# Designing a nanobody against primosomal replication protein N

The surface this nanobody came to cover on primosomal replication protein N, from Alcaligenaceae, was mostly beta strand. It mixed nonpolar side chains with several glutamates, and took in a little helix, nearby loops and the C-terminal tail. Nothing here was measured: the structures were predicted, and every statement about binding was inferred from them.

Target sequence: MNKVHLTAQVVECKPLRYTPAGIPVLELALAHESELIEGGRPRRVEMLVNAVVVGDLAGRLEREALGRSIRIEGFLAPTRKGSSRLRLHIQQAAIAREGDEGGPAGQPQV

Starting nanobody: EVQLLESGGGEVQPGGSLRLSCAASGFRLSLAIMSWYRQAPGKQREWVSTIRYFDKIEYAESVKGRFTISRDNAKNTLYLQMSSLRAEDTAVYYCATARARIYVPPGEIEMDYWGQGTLVTVKP

The two are predicted to dock like this:
């Protein structure tokens, strides 16, 4: 099993690019903040995540996701064969509606 | 509320050094694009340096090799270490941050919040 669920804000999009086969690819920077329980204690998590999305979802996210919170399902893979550096490959994403994440009043305007 | 407060400006002789600081509040600067700009009297504001997501660092050609941008995430503070200062480096230096952006070259980023500035004077 290699499955990741993450909610994060899209803080940067690179321009949409295409594989030689014409498949769209979008590279994203995601910002995540949460408080989690680890070892029975609260832990604050603040991180940036390199992400990529391939296919029709890439076009939709490029148009709609910048500055928004998205709920992600995907998997982790190395940035290149043999690397310990990871990238989140987005398979599914939903742009958070105003009620889902506390809305615009509970999030920074971007 | 986003606030940026620069400090560390002053007078120096040519060839001297200064370190500027920018204290940030209201956001985590580790999760933001941070830039230094400067404006000499009677001139347009000009881009100096940017630190982007994942610590990607960029410099204007006029300062490359002499200035170093850095940040201390624990103190939520941005720095500009300036060395080999010249008379043409005399300016008010501004710290700035930007909201989420489509990637653009660093001098083309529209900054959302600016500090008040700190004056650097390099004597002739």

Residues are numbered sequentially along each chain, not by an antibody scheme, and CDR1, CDR2 and CDR3 are the nanobody's binding loops. A script chose the mutations, and each variant was built on, and compared with, the best design so far.

1. The first variant put methionine in place of Ile102, in the binder's CDR3. The starting design could not be placed reliably on the target, so the isoleucine had no contacts to describe. The variant ranked far higher, and the mutation was carried forward. Met102 rested against the target's Cys13 and Leu66. Isoleucine branches next to the backbone, whereas methionine is unbranched and flexible, which may have let it settle onto this nonpolar patch.

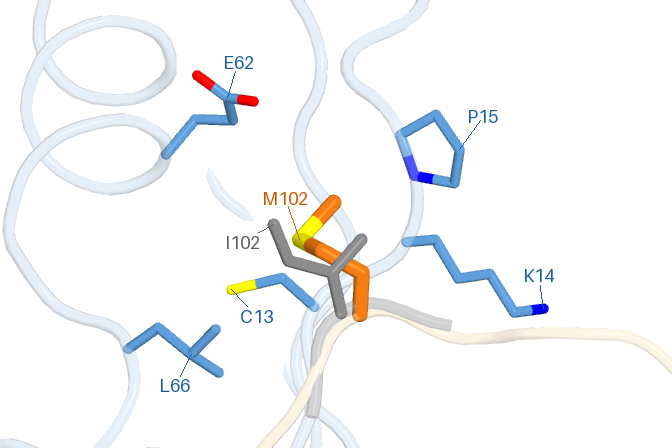
Methionine in place of binder Ile102 near target Cys13 and Leu66, with the old side chain gray, the new one orange and target residues blue. Each close-up shows one of several predicted models, with close polar atoms joined by dashes; the discussion ignores those that don't recur across predictions.

2. Next came valine in place of Phe54, a CDR2 residue whose ring lay across the target's Ala29, Leu48, Val49 and Asn50. Predicted affinity fell sharply, so phenylalanine stayed. Valine only grazed target Leu48. The binder's Tyr53 traded target Val11 and Glu12 for Asn50, and the binder's Leu31 lost its packing against target Leu48. Valine was probably too small to cover these strands and hold its neighbours in position.

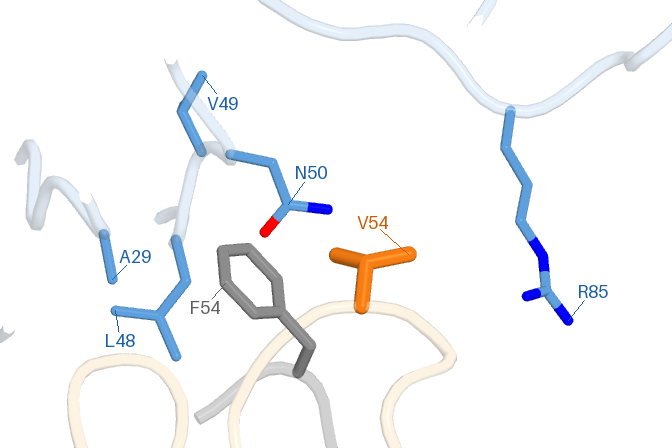
Valine in place of binder Phe54, with target Ala29, Leu48, Val49 and Asn50.

3. In CDR3, methionine was tried in place of Arg99, which leaned on Pro108 and Val110 in the target's tail. The variant ranked about the same and was not kept. Methionine made only light contact with target Gln107, Pro108 and Val110. The positive charge seemed dispensable here, at least when another long side chain took over.

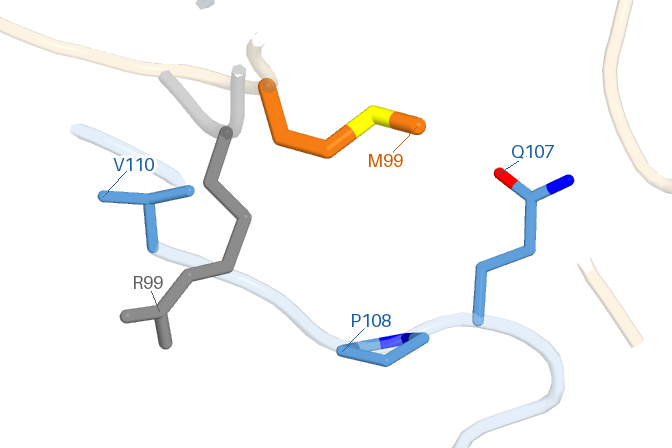
Methionine in place of binder Arg99, with target Gln107, Pro108 and Val110.

4. This variant had tyrosine in place of Leu31, in CDR1. The leucine sat against the target's Ala31, Glu46, Met47, Leu48 and Gly106, and made a backbone hydrogen bond to its Gln107. The modelled interface deteriorated, and leucine was retained. Of those target partners, tyrosine kept only Glu46 and Leu48. A long, flat ring may have fitted the site less closely than a compact aliphatic group.

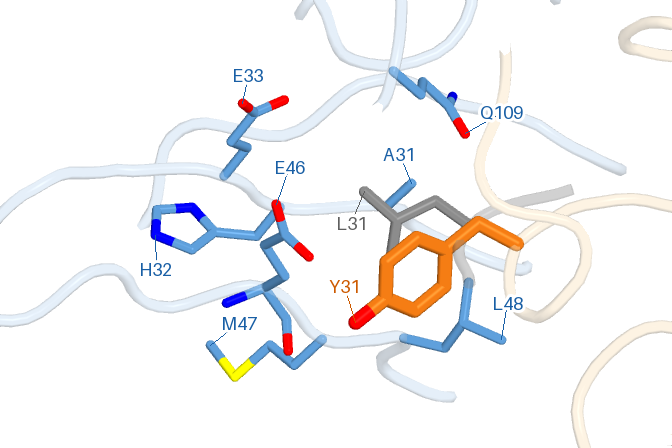
Tyrosine in place of binder Leu31, with target Ala31, Glu46, Met47 and Leu48.

5. Asparagine in place of Leu31 altered the same CDR1 contact, centred on the target's Ala31, Glu46, Met47 and Leu48. The mutation was predicted to weaken binding greatly and was discarded. Asparagine merely brushed target Ala31, Glu33 and Leu48, the nanobody shifted, and its Arg28 no longer lay against target Glu46. Asparagine is close to leucine in size but polar, which suggested that the position depended on nonpolar character as well as shape.

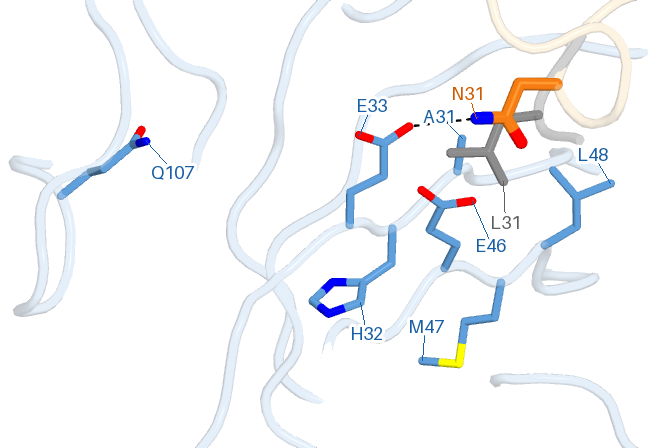
Asparagine in place of binder Leu31, with target Ala31, Glu33, Glu46 and Leu48.

6. Elsewhere in CDR1, tryptophan went in place of Phe27, which rested on Gln107 and Pro108 of the target's tail. This variant ranked far lower and was set aside. Tryptophan found no lasting contact with the target, the binder moved, and its Leu31 came away from target Ala31, Glu46 and Met47. The larger ring may have reshaped CDR1, disturbing contacts further along the loop.

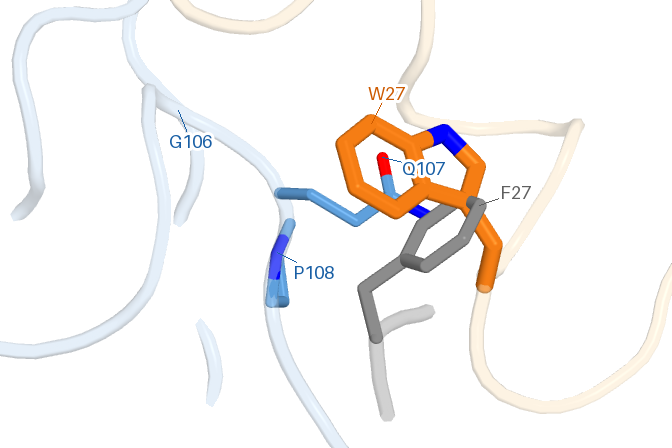
Tryptophan in place of binder Phe27, with target Gly106, Gln107 and Pro108.

7. Phenylalanine was introduced in place of Ala98, near the start of CDR3, where alanine just reached the target's Gln107 and Pro108. Predicted affinity fell steeply, and alanine remained. The nanobody no longer had a dependable position on the target, so no new contacts could be read. One possibility was that the base of the loop had no room for a ring.

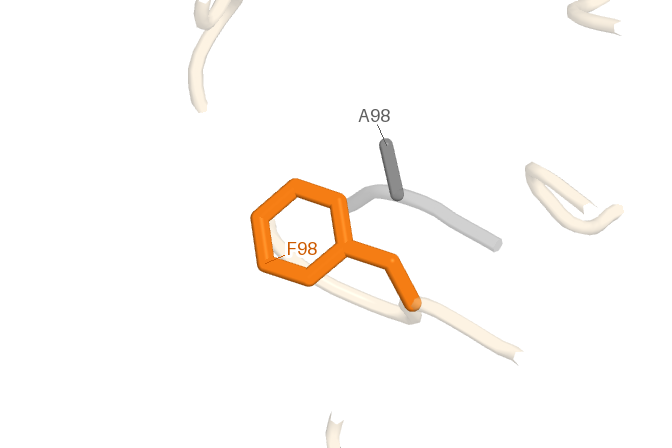
Phenylalanine in place of binder Ala98, with no target residue close enough to draw.

8. The next mutation was methionine in place of Ile33, a CDR1 residue in faint contact with the target's Glu12. Predicted affinity rose, and this became the best design so far, carrying both Met33 and Met102. The methionine touched target Glu12 just as faintly, so the contacts did not explain the gain.

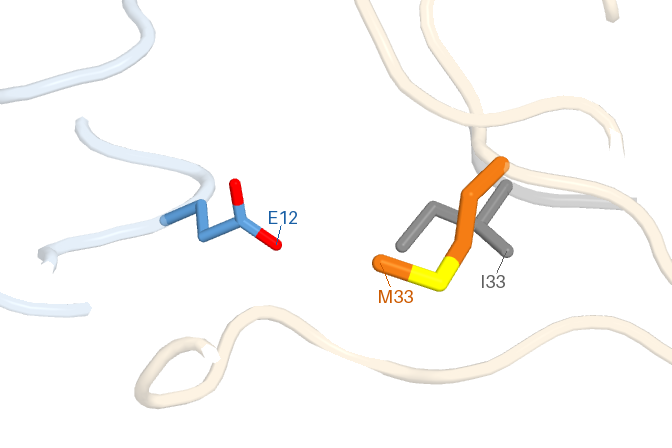
Methionine in place of binder Ile33, with target Glu12.

9. Back in CDR3, arginine was put in place of Met102, which lay on the target's Cys13 and Leu66. Predicted affinity was essentially unchanged, and methionine was kept. Arginine instead formed a salt bridge with target Glu62 and a hydrogen bond to that residue's backbone, while the binder's Arg52 lost its salt bridge to target Glu12. The gains and losses may have cancelled. Like methionine, arginine has a flexible chain without branching near the backbone, perhaps the feature this position needed.

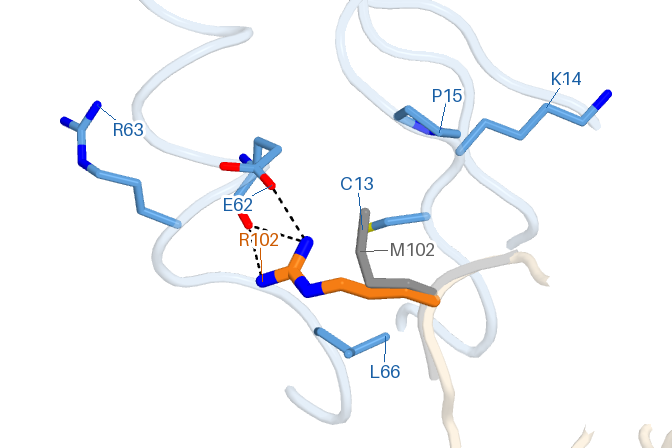
Arginine in place of binder Met102, with target Cys13, Glu62 and Leu66.

10. Glutamate in place of Lys56 reversed a charge in CDR2, at a residue with no persistent target contact. The variant ranked about level with the best design so far, which kept its lysine. Glutamate did not engage the target either, so the position was probably too far from the interface for its charge to matter.

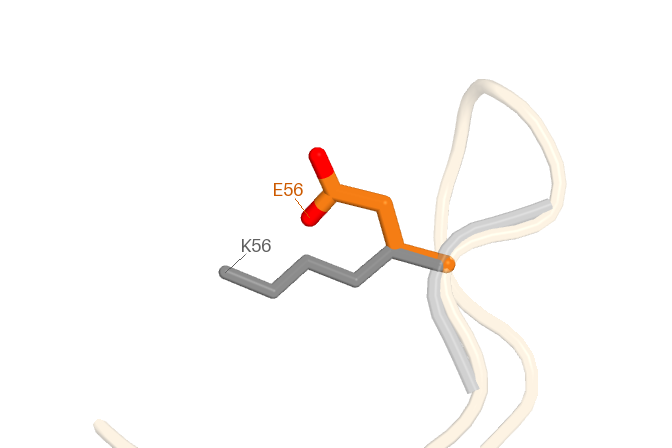
Glutamate in place of binder Lys56, with no target residue near enough to show.

11. Serine was then tried in place of Arg99, in CDR3. In the best design so far, this arginine only skimmed Ala105 and Gly106 of the target's tail. The modelled interface deteriorated badly, and the mutation was dropped. Serine lightly touched target Gly102, Gly103 and Pro104, an exchange of weak contacts that hardly accounted for the loss. Since methionine had been tolerated here in an earlier background, a long side chain may have helped support the loop.

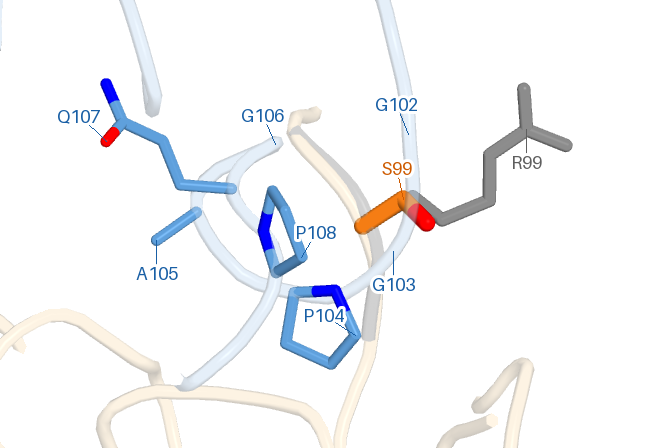
Serine in place of binder Arg99, with the target's tail from Gly102 to Pro108.

12. Another CDR3 variant carried leucine in place of Met102, the binder's contact with target Cys13 and Leu66. It ranked far lower, leaving methionine in the design. No trustworthy arrangement of the complex emerged. Leucine and isoleucine had now both fared poorly where methionine and arginine did well, suggesting that reach and flexibility counted for more than hydrophobicity alone.

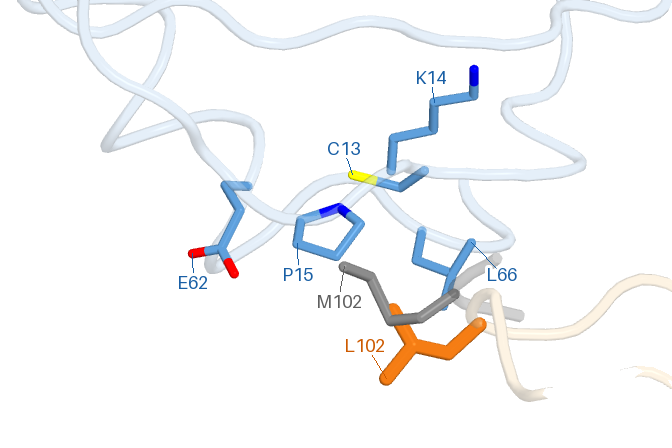
Leucine in place of binder Met102, with target Cys13, Pro15 and Leu66.

13. Tyrosine in place of Leu31 came up again, now with Met33 nearby in CDR1. Here the leucine nestled among the target's Ala31, Glu46, Met47 and Leu48. The mutation was again predicted to weaken binding and was not adopted. Tyrosine lay against target Glu46, Met47 and Leu48 and hydrogen-bonded to the backbone of that glutamate. However, it lost target Ala31, and the binder's Ser30 lost its own hydrogen bond to target Glu46. The new bond apparently did not make up for a poorer fit.

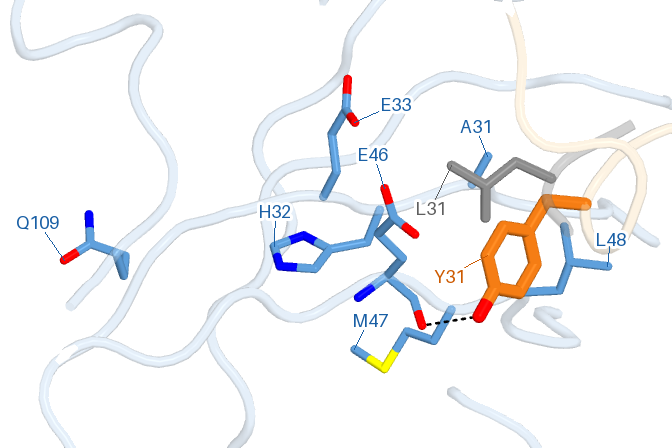
Tyrosine in place of binder Leu31, beside target Ala31, Glu46, Met47 and Leu48.

14. At the far end of CDR3, phenylalanine in place of Tyr113 removed a hydroxyl group from a residue that had no stable contact with the target. The modelled interface was about as good as before, and tyrosine stayed. Phenylalanine also made no lasting contact, so the hydroxyl appeared to contribute little.

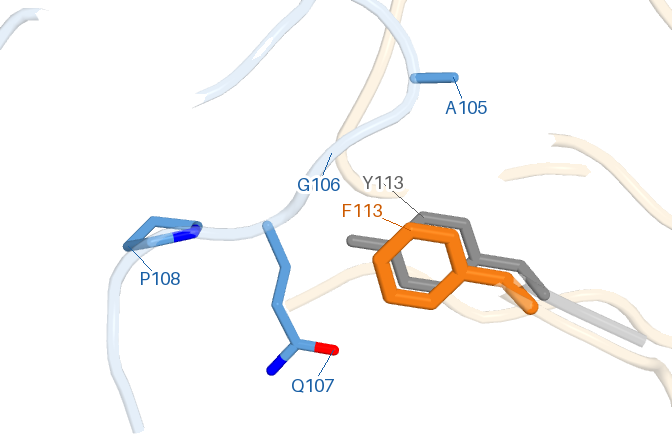
Phenylalanine in place of binder Tyr113, with target residues Ala105 to Pro108.

15. Leucine went in place of Ala98, a CDR3 residue that by now had no consistent target contact. Predicted affinity fell a long way, and the variant was rejected. As with phenylalanine at this position, the binder could not be placed with confidence. Both a ring and an aliphatic chain had proved costly, pointing to a limit on size within the nanobody itself.

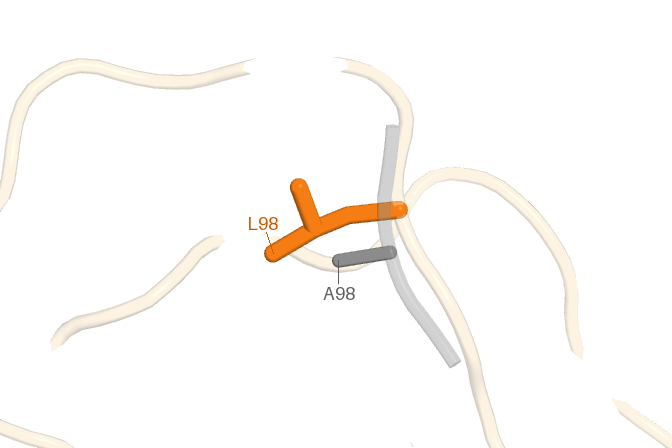
Leucine in place of binder Ala98, with no target residue within drawing range.

16. One residue earlier in CDR3, isoleucine was put in place of Thr97, which made no sustained contact with the target. The variant ranked much lower, so threonine was retained. Its position on the target was uncertain, and contacts offered no explanation. Threonine's hydroxyl or its smaller size may have helped set the base of the loop.

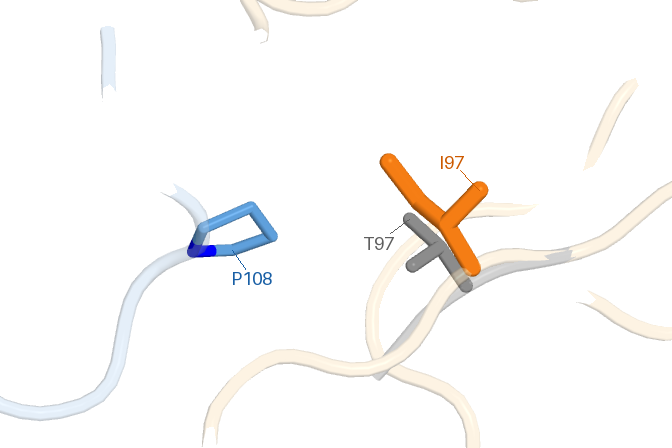
Isoleucine in place of binder Thr97, laid onto the earlier design's pose, with target Pro108.

17. Valine was tried in place of Tyr103, in CDR3. The tyrosine lay along the target's Glu12 and Lys14, and its backbone hydrogen-bonded to that of target Cys13. The mutation was predicted to weaken binding severely and was left out. Valine still met target Glu12 and Lys14, but the backbone bond disappeared and the nanobody shifted. Its Tyr53 lost target Ala29, and its Arg28 came close to the like-charged target Arg44. The aromatic ring probably helped hold CDR3 in register with the target strand.

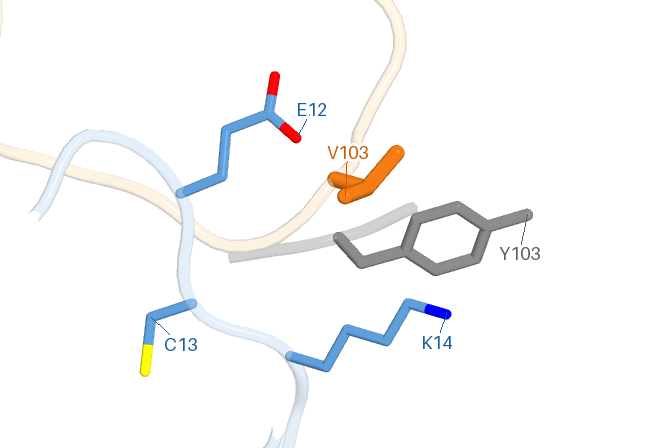
Valine in place of binder Tyr103, with target Glu12, Cys13 and Lys14.

The best design overall was variant 8, with methionine in place of both Ile33 and Ile102. It ranked far higher than the start, and its interface was predicted with moderate confidence.

Final nanobody: EVQLLESGGGEVQPGGSLRLSCAASGFRLSLAMMSWYRQAPGKQREWVSTIRYFDKIEYAESVKGRFTISRDNAKNTLYLQMSSLRAEDTAVYYCATARARMYVPPGEIEMDYWGQGTLVTVKP

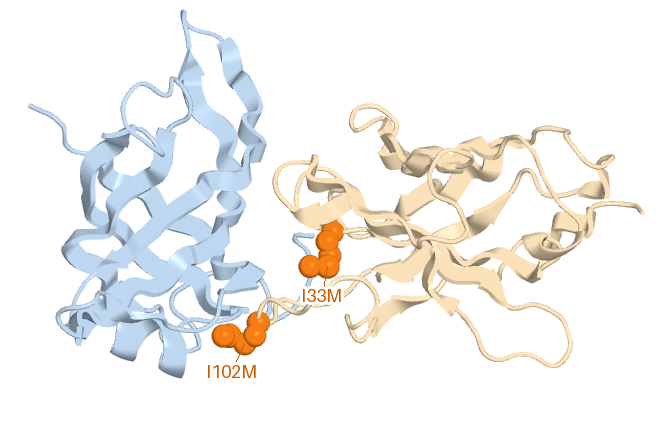
The whole final complex, with the target pale blue, the binder pale orange and the side chains that differ from the start as orange spheres.

For this target, the predictions favored a CDR3 running alongside a strand, with backbone hydrogen bonds from binder Arg101 to target Val11 and from binder Tyr103 to target Cys13. The binder's Ala100 added nonpolar contact with target Val11 and Leu66. Binder position 103 did much better with tyrosine than with valine. Position 102 suited a long, flexible side chain, either methionine on target Cys13 and Leu66 or arginine reaching target Glu62.

Around the target's Leu48, the models favored a large aromatic ring at binder position 54 and a compact, nonpolar leucine at 31. The binder's Tyr53 shared that patch, while its Arg52 paired with target Glu12 and its Arg28 and Ser30 engaged target Glu46, though none of these was tested by mutation. Methionine was preferred to isoleucine at binder position 33, for reasons that stayed unclear.

The binder changes that the predictions disfavored were branched aliphatic residues at 102, valine at 54 or 103, and tyrosine or asparagine at 31. They also argued against extra bulk at 27, 97 or 98 and a short side chain at 99. These last positions made little or no contact in the final model, but may have shaped the loops that did.